# Nanobody substitutions against a Bacteroidota Rieske domain-containing protein

The binder covered a patch of loops and short strand segments on a Rieske domain-containing protein from Bacteroidota. This surface combined exposed leucine and valine side chains with serines, threonines, aspartates and an arginine. Every structure and binding outcome described here was computed, not measured.

Target sequence: MKYFTATFFAVLITFSSCKKDENRIPYVPIDIYVDINNANYNDLNAVGGYVYLTGGYKGLIIYRSSFDSFVAIERACPYHPTGDCERLVVDTSGLTVSDPHCGSRFLILDGSIVNGPSTKPAATYHTIFDGVYVHVYN

Starting nanobody (VHH): QVQLQESGGGLVQPGGSLRLSCIASGRTFSIVFMGWFRQVPGKERTFVSGILWDDGTTYYVNSVKGRFTISRDRAKNTVYLQMNSLKPEDTAVYYCAALTIDDDGLYWGQGTQVTVSS

The two are predicted to dock like this:
């Protein structure tokens, strides 16, 4: 008596990840001081200058908006901040930031929406300037 | 491509008023933002005031709040800057700027001189 061994073909069931994008930027405590006299931050000595820093959820953009004021932008794009959006970058104009993946664009001055798909503004952090240090906090 | 034409600059005494206008022209463009920058010789060009084209949200640098008023006429592709209570520190060349949906750079006008002198 010959028995045929049945070969079981394992069917690999690949489940597509149906992870829903979180529409909320996670809270990360921020309390940093940026010394504009530091050579690494020299671009902050000109109005319209900016630097990228670590901090917040996906990084920070620090922008000098006037002789006595700065803006701190969270680099997580508010459209899909935990999803497929990348990080906000400063556009050629120097006046807007955008997400390279989704194309949402925001004014660097306050995070206001210039164009979608985002319906939420870019997140910002509080700033205080004392003439030497930019204090960035939430 | 967009071309911007400013007008309305001039010489005024402190406390005086001027109204700047800027008309955008060209083919196949969609304005998303227009605004005004100013430049004093030897310094960088700095933001003064702007307006989001669609919803009309206005922006002002702190030194001009309450004195300057930006407005637009969407049908004419024109932005206006009403400058009241002018001060000597407002003396500069004022530039119109526009941002379009298709370009990530600013379009600039040629500039108009504003001089506030006692």
């Amino acid at each position: 008596m010959k028995y045929f061994t049945a070969t079981f073909f394992a069917v690999l069931i690949t489940f597509s990840s149906c992870k829903k994008d979180e529409n909320r930027i996670p809270y990360v405590p921020i309390d940093i001081y940026v010394d504009i006299n530091n050579a690494n931050y020299n671009d902050l000595n000109a109005v319209g200058g900016y630097v990228y820093l670590t901090g917040g959820y996906k990084g920070l953009i620090i922008y000098r908006s006037s002789f006595d004021s700065f803006v701190a932008i969270e680099r997580a794009c508010p459209y899909h901040p935990t999803g497929d959006c990348e990080r906000l970058v400063v556009d050629t104009s120097g006046l807007t930031v955008s997400d390279p993946h989704c194309g949402s664009r925001f004014l660097i001055l306050d995070g206001s929406i210039v164009n979608g798909p985002s319906t939420k503004p870019a997140a910002t952090y509080h700033t205080i300037f004392d003439g030497v240090y930019v204090h960035v906090y939430n | 491509q967009v071309q911007l034409q400013e007008s309305g600059g001039g010489l005024v005494q402190p406390g005086g008023s001027l109204r700047l206008s800027c008309i955008a022209s060209g083919r196949t463009f969609s304005i998303v933002f227009m605004g005004w920058f100013r430049q004093v010789p030897g310094k960088e060009r700095t933001f003064v005031s702007g307006i989001l084209w669609d919803d009309g949200t206005t922006y002002y640098v702190n030194s001009v709040k309450g004195r300057f008023t930006i407005s637009r006429d969407r049908a004419k592709n024109t932005v206006y800057l009403q400058m009241n209570s002018l001060k000597p520190e407002d003396t500069a060349v004022y530039y119109c700027a526009a941002l379009t949906i298709d370009d990530d750079g600013l379009y600039w006008g040629q500039g108009t001189q504003v001089t506030v002198s006692s």

Residues are numbered sequentially along each chain, without an antibody numbering scheme. In the starting model, binder CDR1, CDR2 and framework residues covered target L95, L107, L109 and V114, while CDR3 ran along target D91 to S93 and R105. Each mutant was made from, and compared with, the best design up to that point, called the parent sequence.

Mutant 1. For F33Q, the predicted verdict was a greatly impaired binder. Binder F33, in CDR1, had rested against target L107, and with glutamine the complex could not be modelled confidently. A polar amide was probably a poor replacement for an aromatic ring covering a leucine.

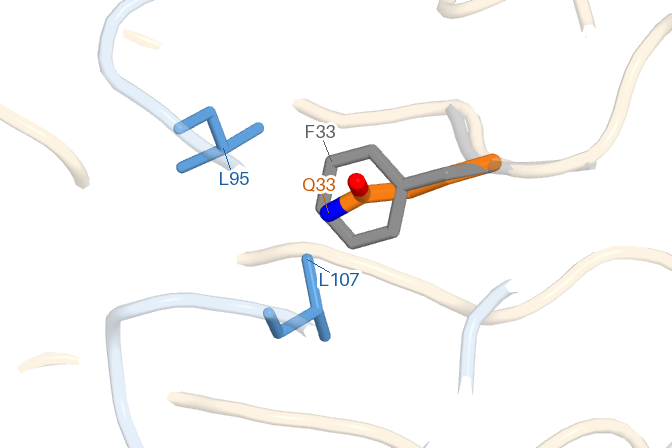
F33Q overlaid on the parent pose near target L95 and L107, with the old side chain gray, the new one orange and target residues blue. These views use one predicted model apiece and draw its polar contacts as dashes; the text counts only contacts that most of the models share.

Mutant 2. The I101Y variant was predicted to associate with the target less readily than the parent sequence. Binder I101, in CDR3, had only grazed target R105, and the tyrosine version had no reliable placement. So light a contact explained little, though the larger ring may have been hard to accommodate.

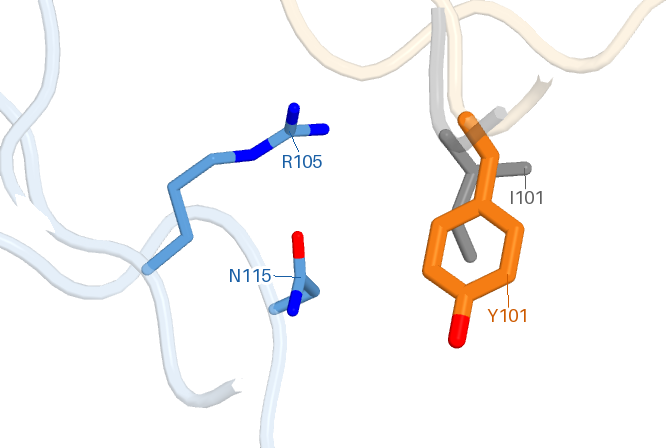
I101Y overlaid on the parent pose, with target R105 and N115.

Mutant 3. Owing to L106I, the modelled complex weakened sharply. Binder L106, in CDR3, had lain against target S93 and L95, whereas isoleucine left the binding mode uncertain. The two side chains are similarly hydrophobic, but isoleucine branches next to the backbone, so shape was the likely problem.

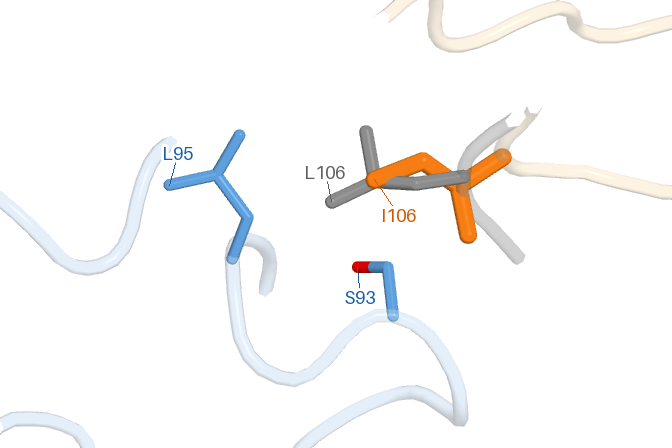
L106I overlaid on the parent pose, with target S93 and L95.

Mutant 4. Y59F was evaluated next and gave about as tight a predicted binder as the parent sequence. Binder Y59, in CDR2, had contacted target L107 and D110 and hydrogen-bonded to S112. Phenylalanine touched the same residues without the hydrogen bond, while binder F37 lost contact with target L95. The hydroxyl appeared dispensable, but removing it offered no gain, and tyrosine stayed.

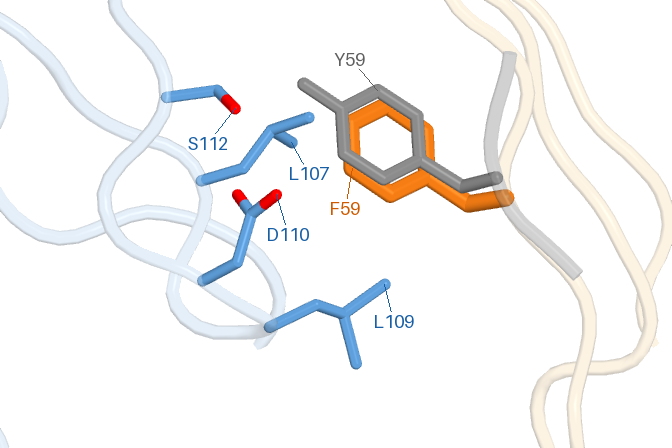
Y59F with target L107, L109, D110 and S112.

Mutant 5. Predicted binding with D103F improved, and this mutant became the parent sequence. Before and after, this CDR3 position hydrogen-bonded to target R105 through its backbone. Elsewhere, binder F37 lost contact with target L95, and binder Y59 with target D110. The contacts did not explain the gain, which may have come from a change in the loop's conformation or charge.

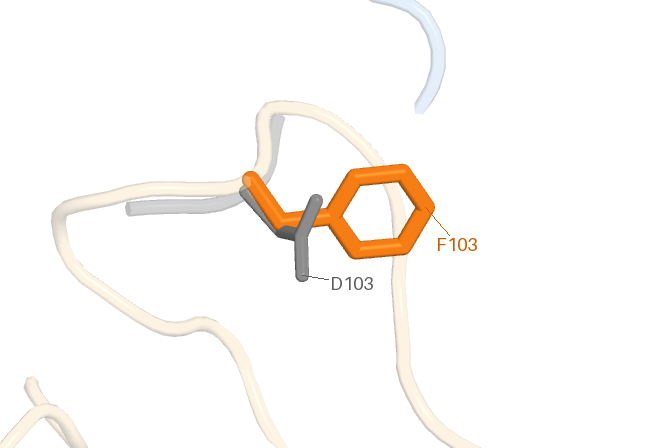
D103F, with no target residue close enough to be drawn.

Mutant 6. Provided F103E was present, the binder's predicted hold on the target loosened greatly. The parent's backbone hydrogen bond to target R105 could not be followed, because the mutant had no dependable pose. Glutamate restored a negative charge beside binder D104, which may have been unfavorable in a loop approaching target D91.

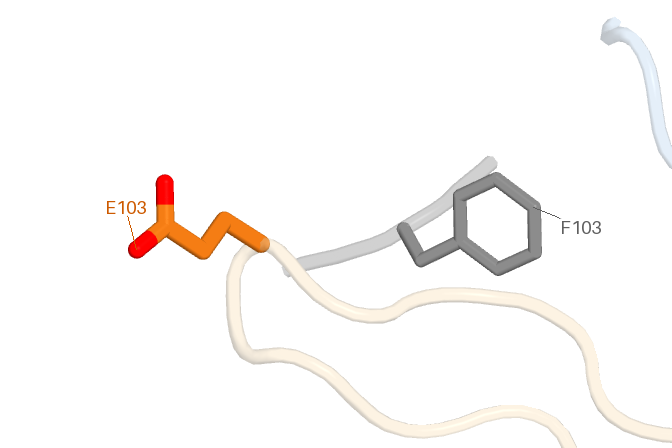
F103E overlaid on the parent pose, with no target residue close enough to be drawn.

Mutant 7. For F103Y, the computed verdict was an impaired binder. The backbone hydrogen bond to target R105 survived, so the contacts gave no reason for the decline. Since tyrosine adds only a hydroxyl, the position seemed to prefer a wholly nonpolar ring.

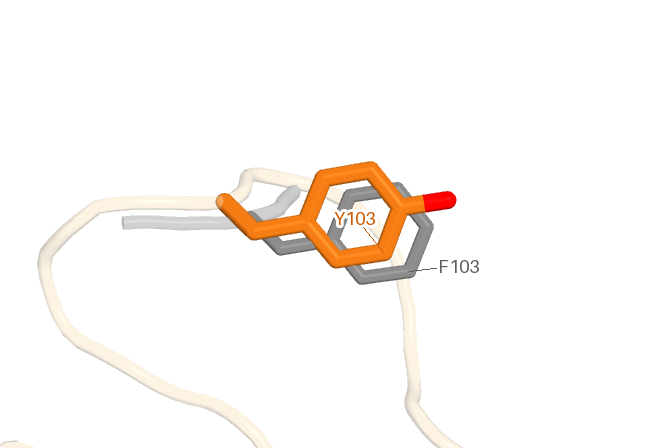
F103Y, with no target residue close enough to be drawn.

Mutant 8. The G105Q variant was expected to associate less readily than the parent sequence. Binder G105, in CDR3, had just brushed target T92 and S93. Glutamine settled against T92, but neighboring binder D104 lost contact with target D91. The added side chain may have displaced a turn that relied on glycine's small size and flexibility.

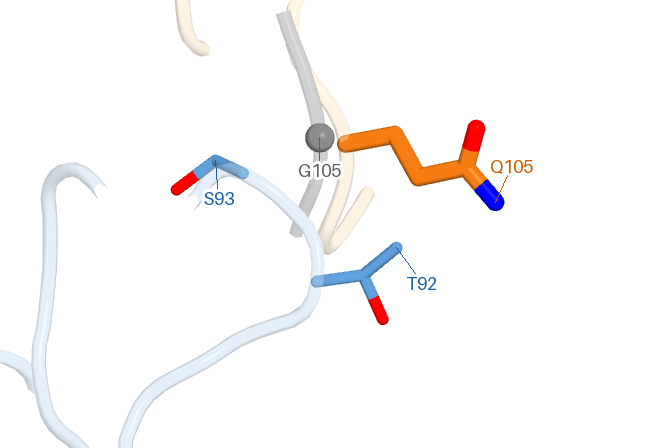
G105Q with target T92 and S93.

Mutant 9. Owing to D104A, the predicted complex weakened greatly. Binder D104, in CDR3, had lain against target D91 and T92, hydrogen-bonded to T92, and paired its backbone with those of T92 and S93. Alanine removed a like-charge approach to D91, yet yielded no trustworthy pose. The aspartate's polar anchoring apparently outweighed any repulsion.

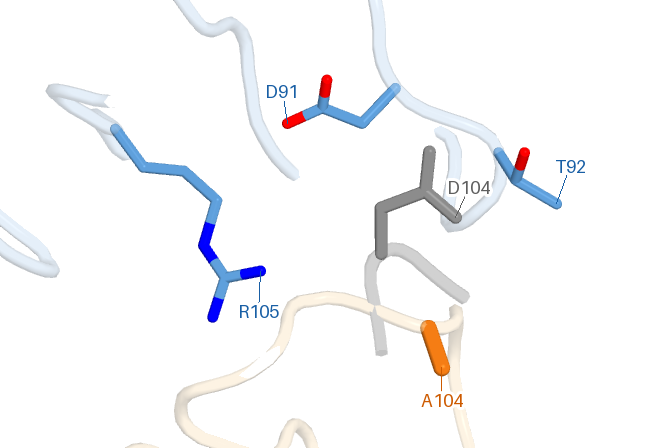
D104A overlaid on the parent pose, with target D91, T92 and R105.

Mutant 10. The substitution under evaluation was D104W, and the result was a far looser predicted binder than the parent sequence. The aspartate's hydrogen bonds to target T92 and S93 gave way to an uncertain arrangement. A bulky indole was probably unable to reproduce the close polar fit of a short carboxylate.

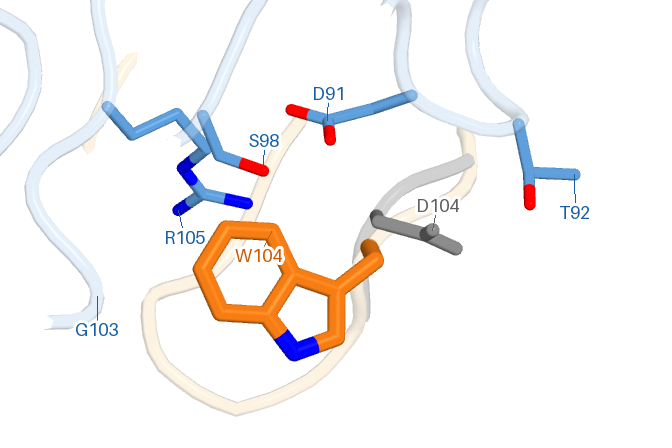
D104W with target D91, T92, S98, G103 and R105.

Mutant 11. Modelled binding with L52M improved, and the substitution joined D103F in the parent sequence. At this CDR2 position, leucine had contacted target L107, whereas methionine lay against V114. Binder Y59 also gained contact with target L109, and binder L99 with target T96. The flexible, unbranched side chain may have let the binder settle more fully onto the hydrophobic patch.

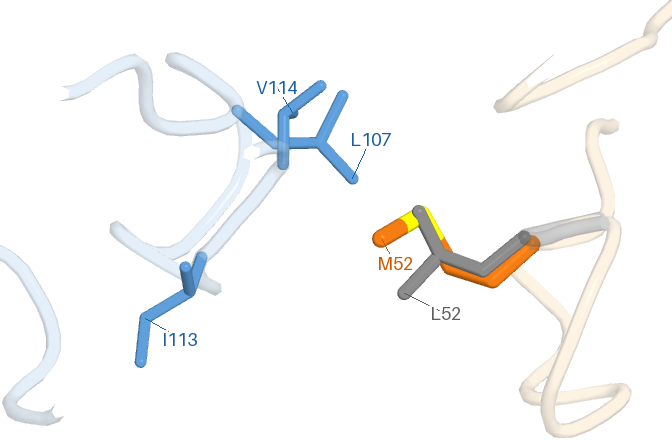
L52M with target L107, I113 and V114.

Mutant 12. With F103D present, the binder's predicted hold loosened greatly. This restored the starting residue while retaining M52. The backbone hydrogen bond to target R105 remained, but binder L99 lost contact with target T96. Phenylalanine thus still mattered in the new background, probably through an indirect effect on CDR3.

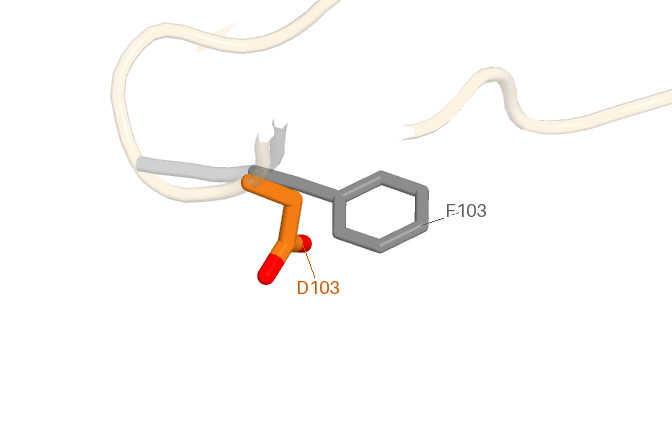
F103D, with no target residue close enough to be drawn.

Mutant 13. For Y59H, the predicted verdict was a greatly impaired binder. Tyrosine had touched target L107, L109 and D110 and hydrogen-bonded to S112. Histidine kept L107 and hydrogen-bonded to D110, but lost L109 and S112. Given that phenylalanine had been tolerated, the site appeared to need a larger, less polar ring more than a hydrogen bond.

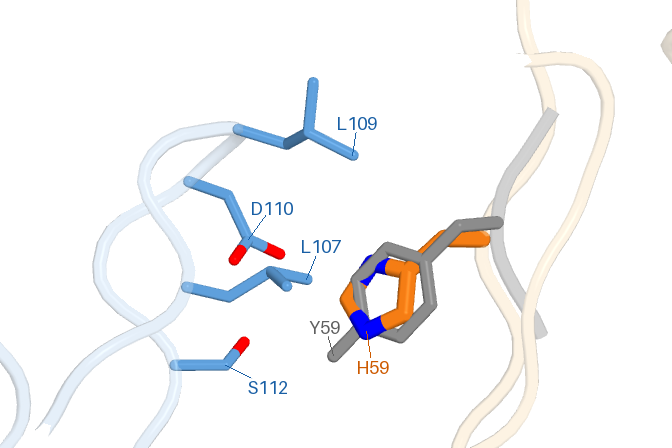
Y59H with target L107, L109, D110 and S112.

Mutant 14. The D104Q variant was predicted to associate far less readily than the parent sequence. Aspartate had gripped target T92 and S93, while the glutamine mutant could not be placed with confidence. Glutamine can also hydrogen-bond, so polarity alone seemed insufficient without aspartate's length or charge.

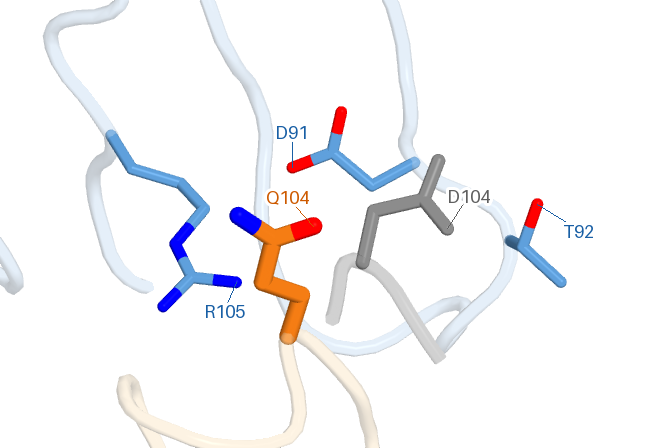
D104Q overlaid on the parent pose, with target D91, T92 and R105.

Mutant 15. Owing to G105H, the computed complex weakened sharply. Glycine had sat at the edge of target T92 and S93, and histidine left the pose unresolved. As with glutamine, the likely cause was crowding or backbone strain beside binder D104.

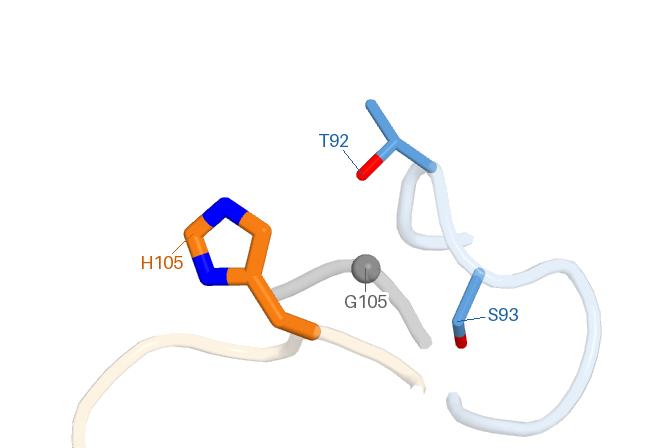
G105H with target T92 and S93.

Mutant 16. D104W was evaluated again, now alongside M52, and gave a far looser predicted binder than the parent sequence. No reliable arrangement replaced the aspartate's contacts with target D91, T92 and S93. The change in CDR2 evidently did not make tryptophan acceptable here.

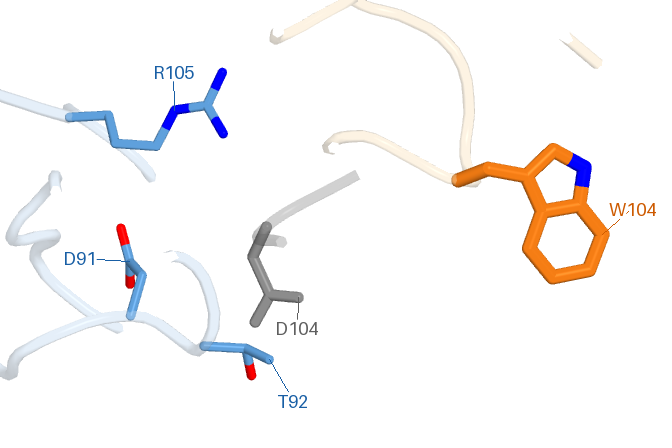
D104W overlaid on the parent pose, with target D91, T92 and R105.

Mutant 17. Predicted binding with M52R worsened. Arginine traded methionine's contact with target V114 for hydrogen bonds to target S112 and the backbone of I113. Binder N62 reached target D68, and binder I101 gained a backbone hydrogen bond to target R105, but binder V32 and D104 lost their packing against target V114 and D91, respectively. The new polar contacts apparently did not repay the loss of nonpolar cover on V114.

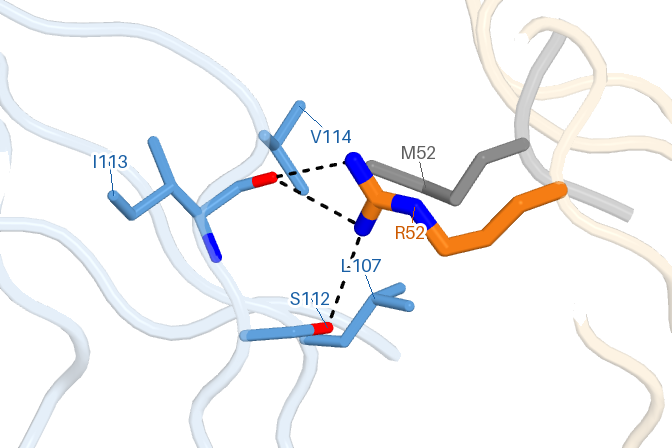
M52R with target L107, S112, I113 and V114.

Mutant 18. Provided L99F was present, the binder's expected hold loosened greatly. Binder L99, in CDR3, had rested against target T96, and phenylalanine produced no convincing pose. The rigid ring was probably too large for the space that leucine filled.

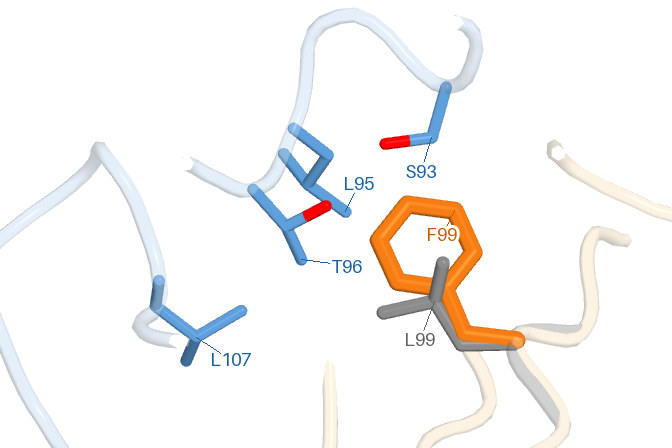
L99F overlaid on the parent pose, with target S93, L95, T96 and L107.

The best design overall was mutant 11, carrying D103F and L52M. It had a confidently modelled interface and was predicted to bind far better than the starting nanobody.

Final sequence: QVQLQESGGGLVQPGGSLRLSCIASGRTFSIVFMGWFRQVPGKERTFVSGIMWDDGTTYYVNSVKGRFTISRDRAKNTVYLQMNSLKPEDTAVYYCAALTIDFDGLYWGQGTQVTVSS

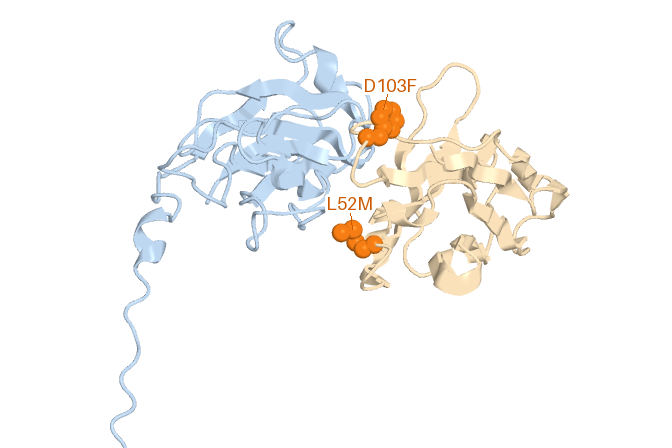
The whole final complex, with the target pale blue, the binder pale orange and the side chains that differ from the start as orange spheres.

The predictions favored nonpolar cover over the target's hydrophobic patch. Binder F33 lay on target L95 and L107, framework F37 and F47 on L95 and L109, and V32 and M52 on V114. Methionine was preferred to leucine or arginine at binder position 52. Position 59, over target L107, L109 and D110, accepted tyrosine or phenylalanine.

Along CDR3, the predictions favored a close fit. Binder D104 anchored to target T92 and S93 despite the nearby D91, with glycine next to it at 105 and leucines at 99 and 106 against target T96 and S93. Binder T100 and F103 held target R105 through their backbones, and phenylalanine was the best residue tried at 103, although its side chain made no evident target contact.

The substitutions to avoid, according to the models, were polar replacements on the hydrophobic patch (F33Q, M52R, Y59H), acids or tyrosine at binder position 103, added bulk at 99, 101 or 105, isoleucine at 106, and every replacement tried for D104. New hydrogen bonds did not improve predicted binding when they came at the cost of nonpolar packing.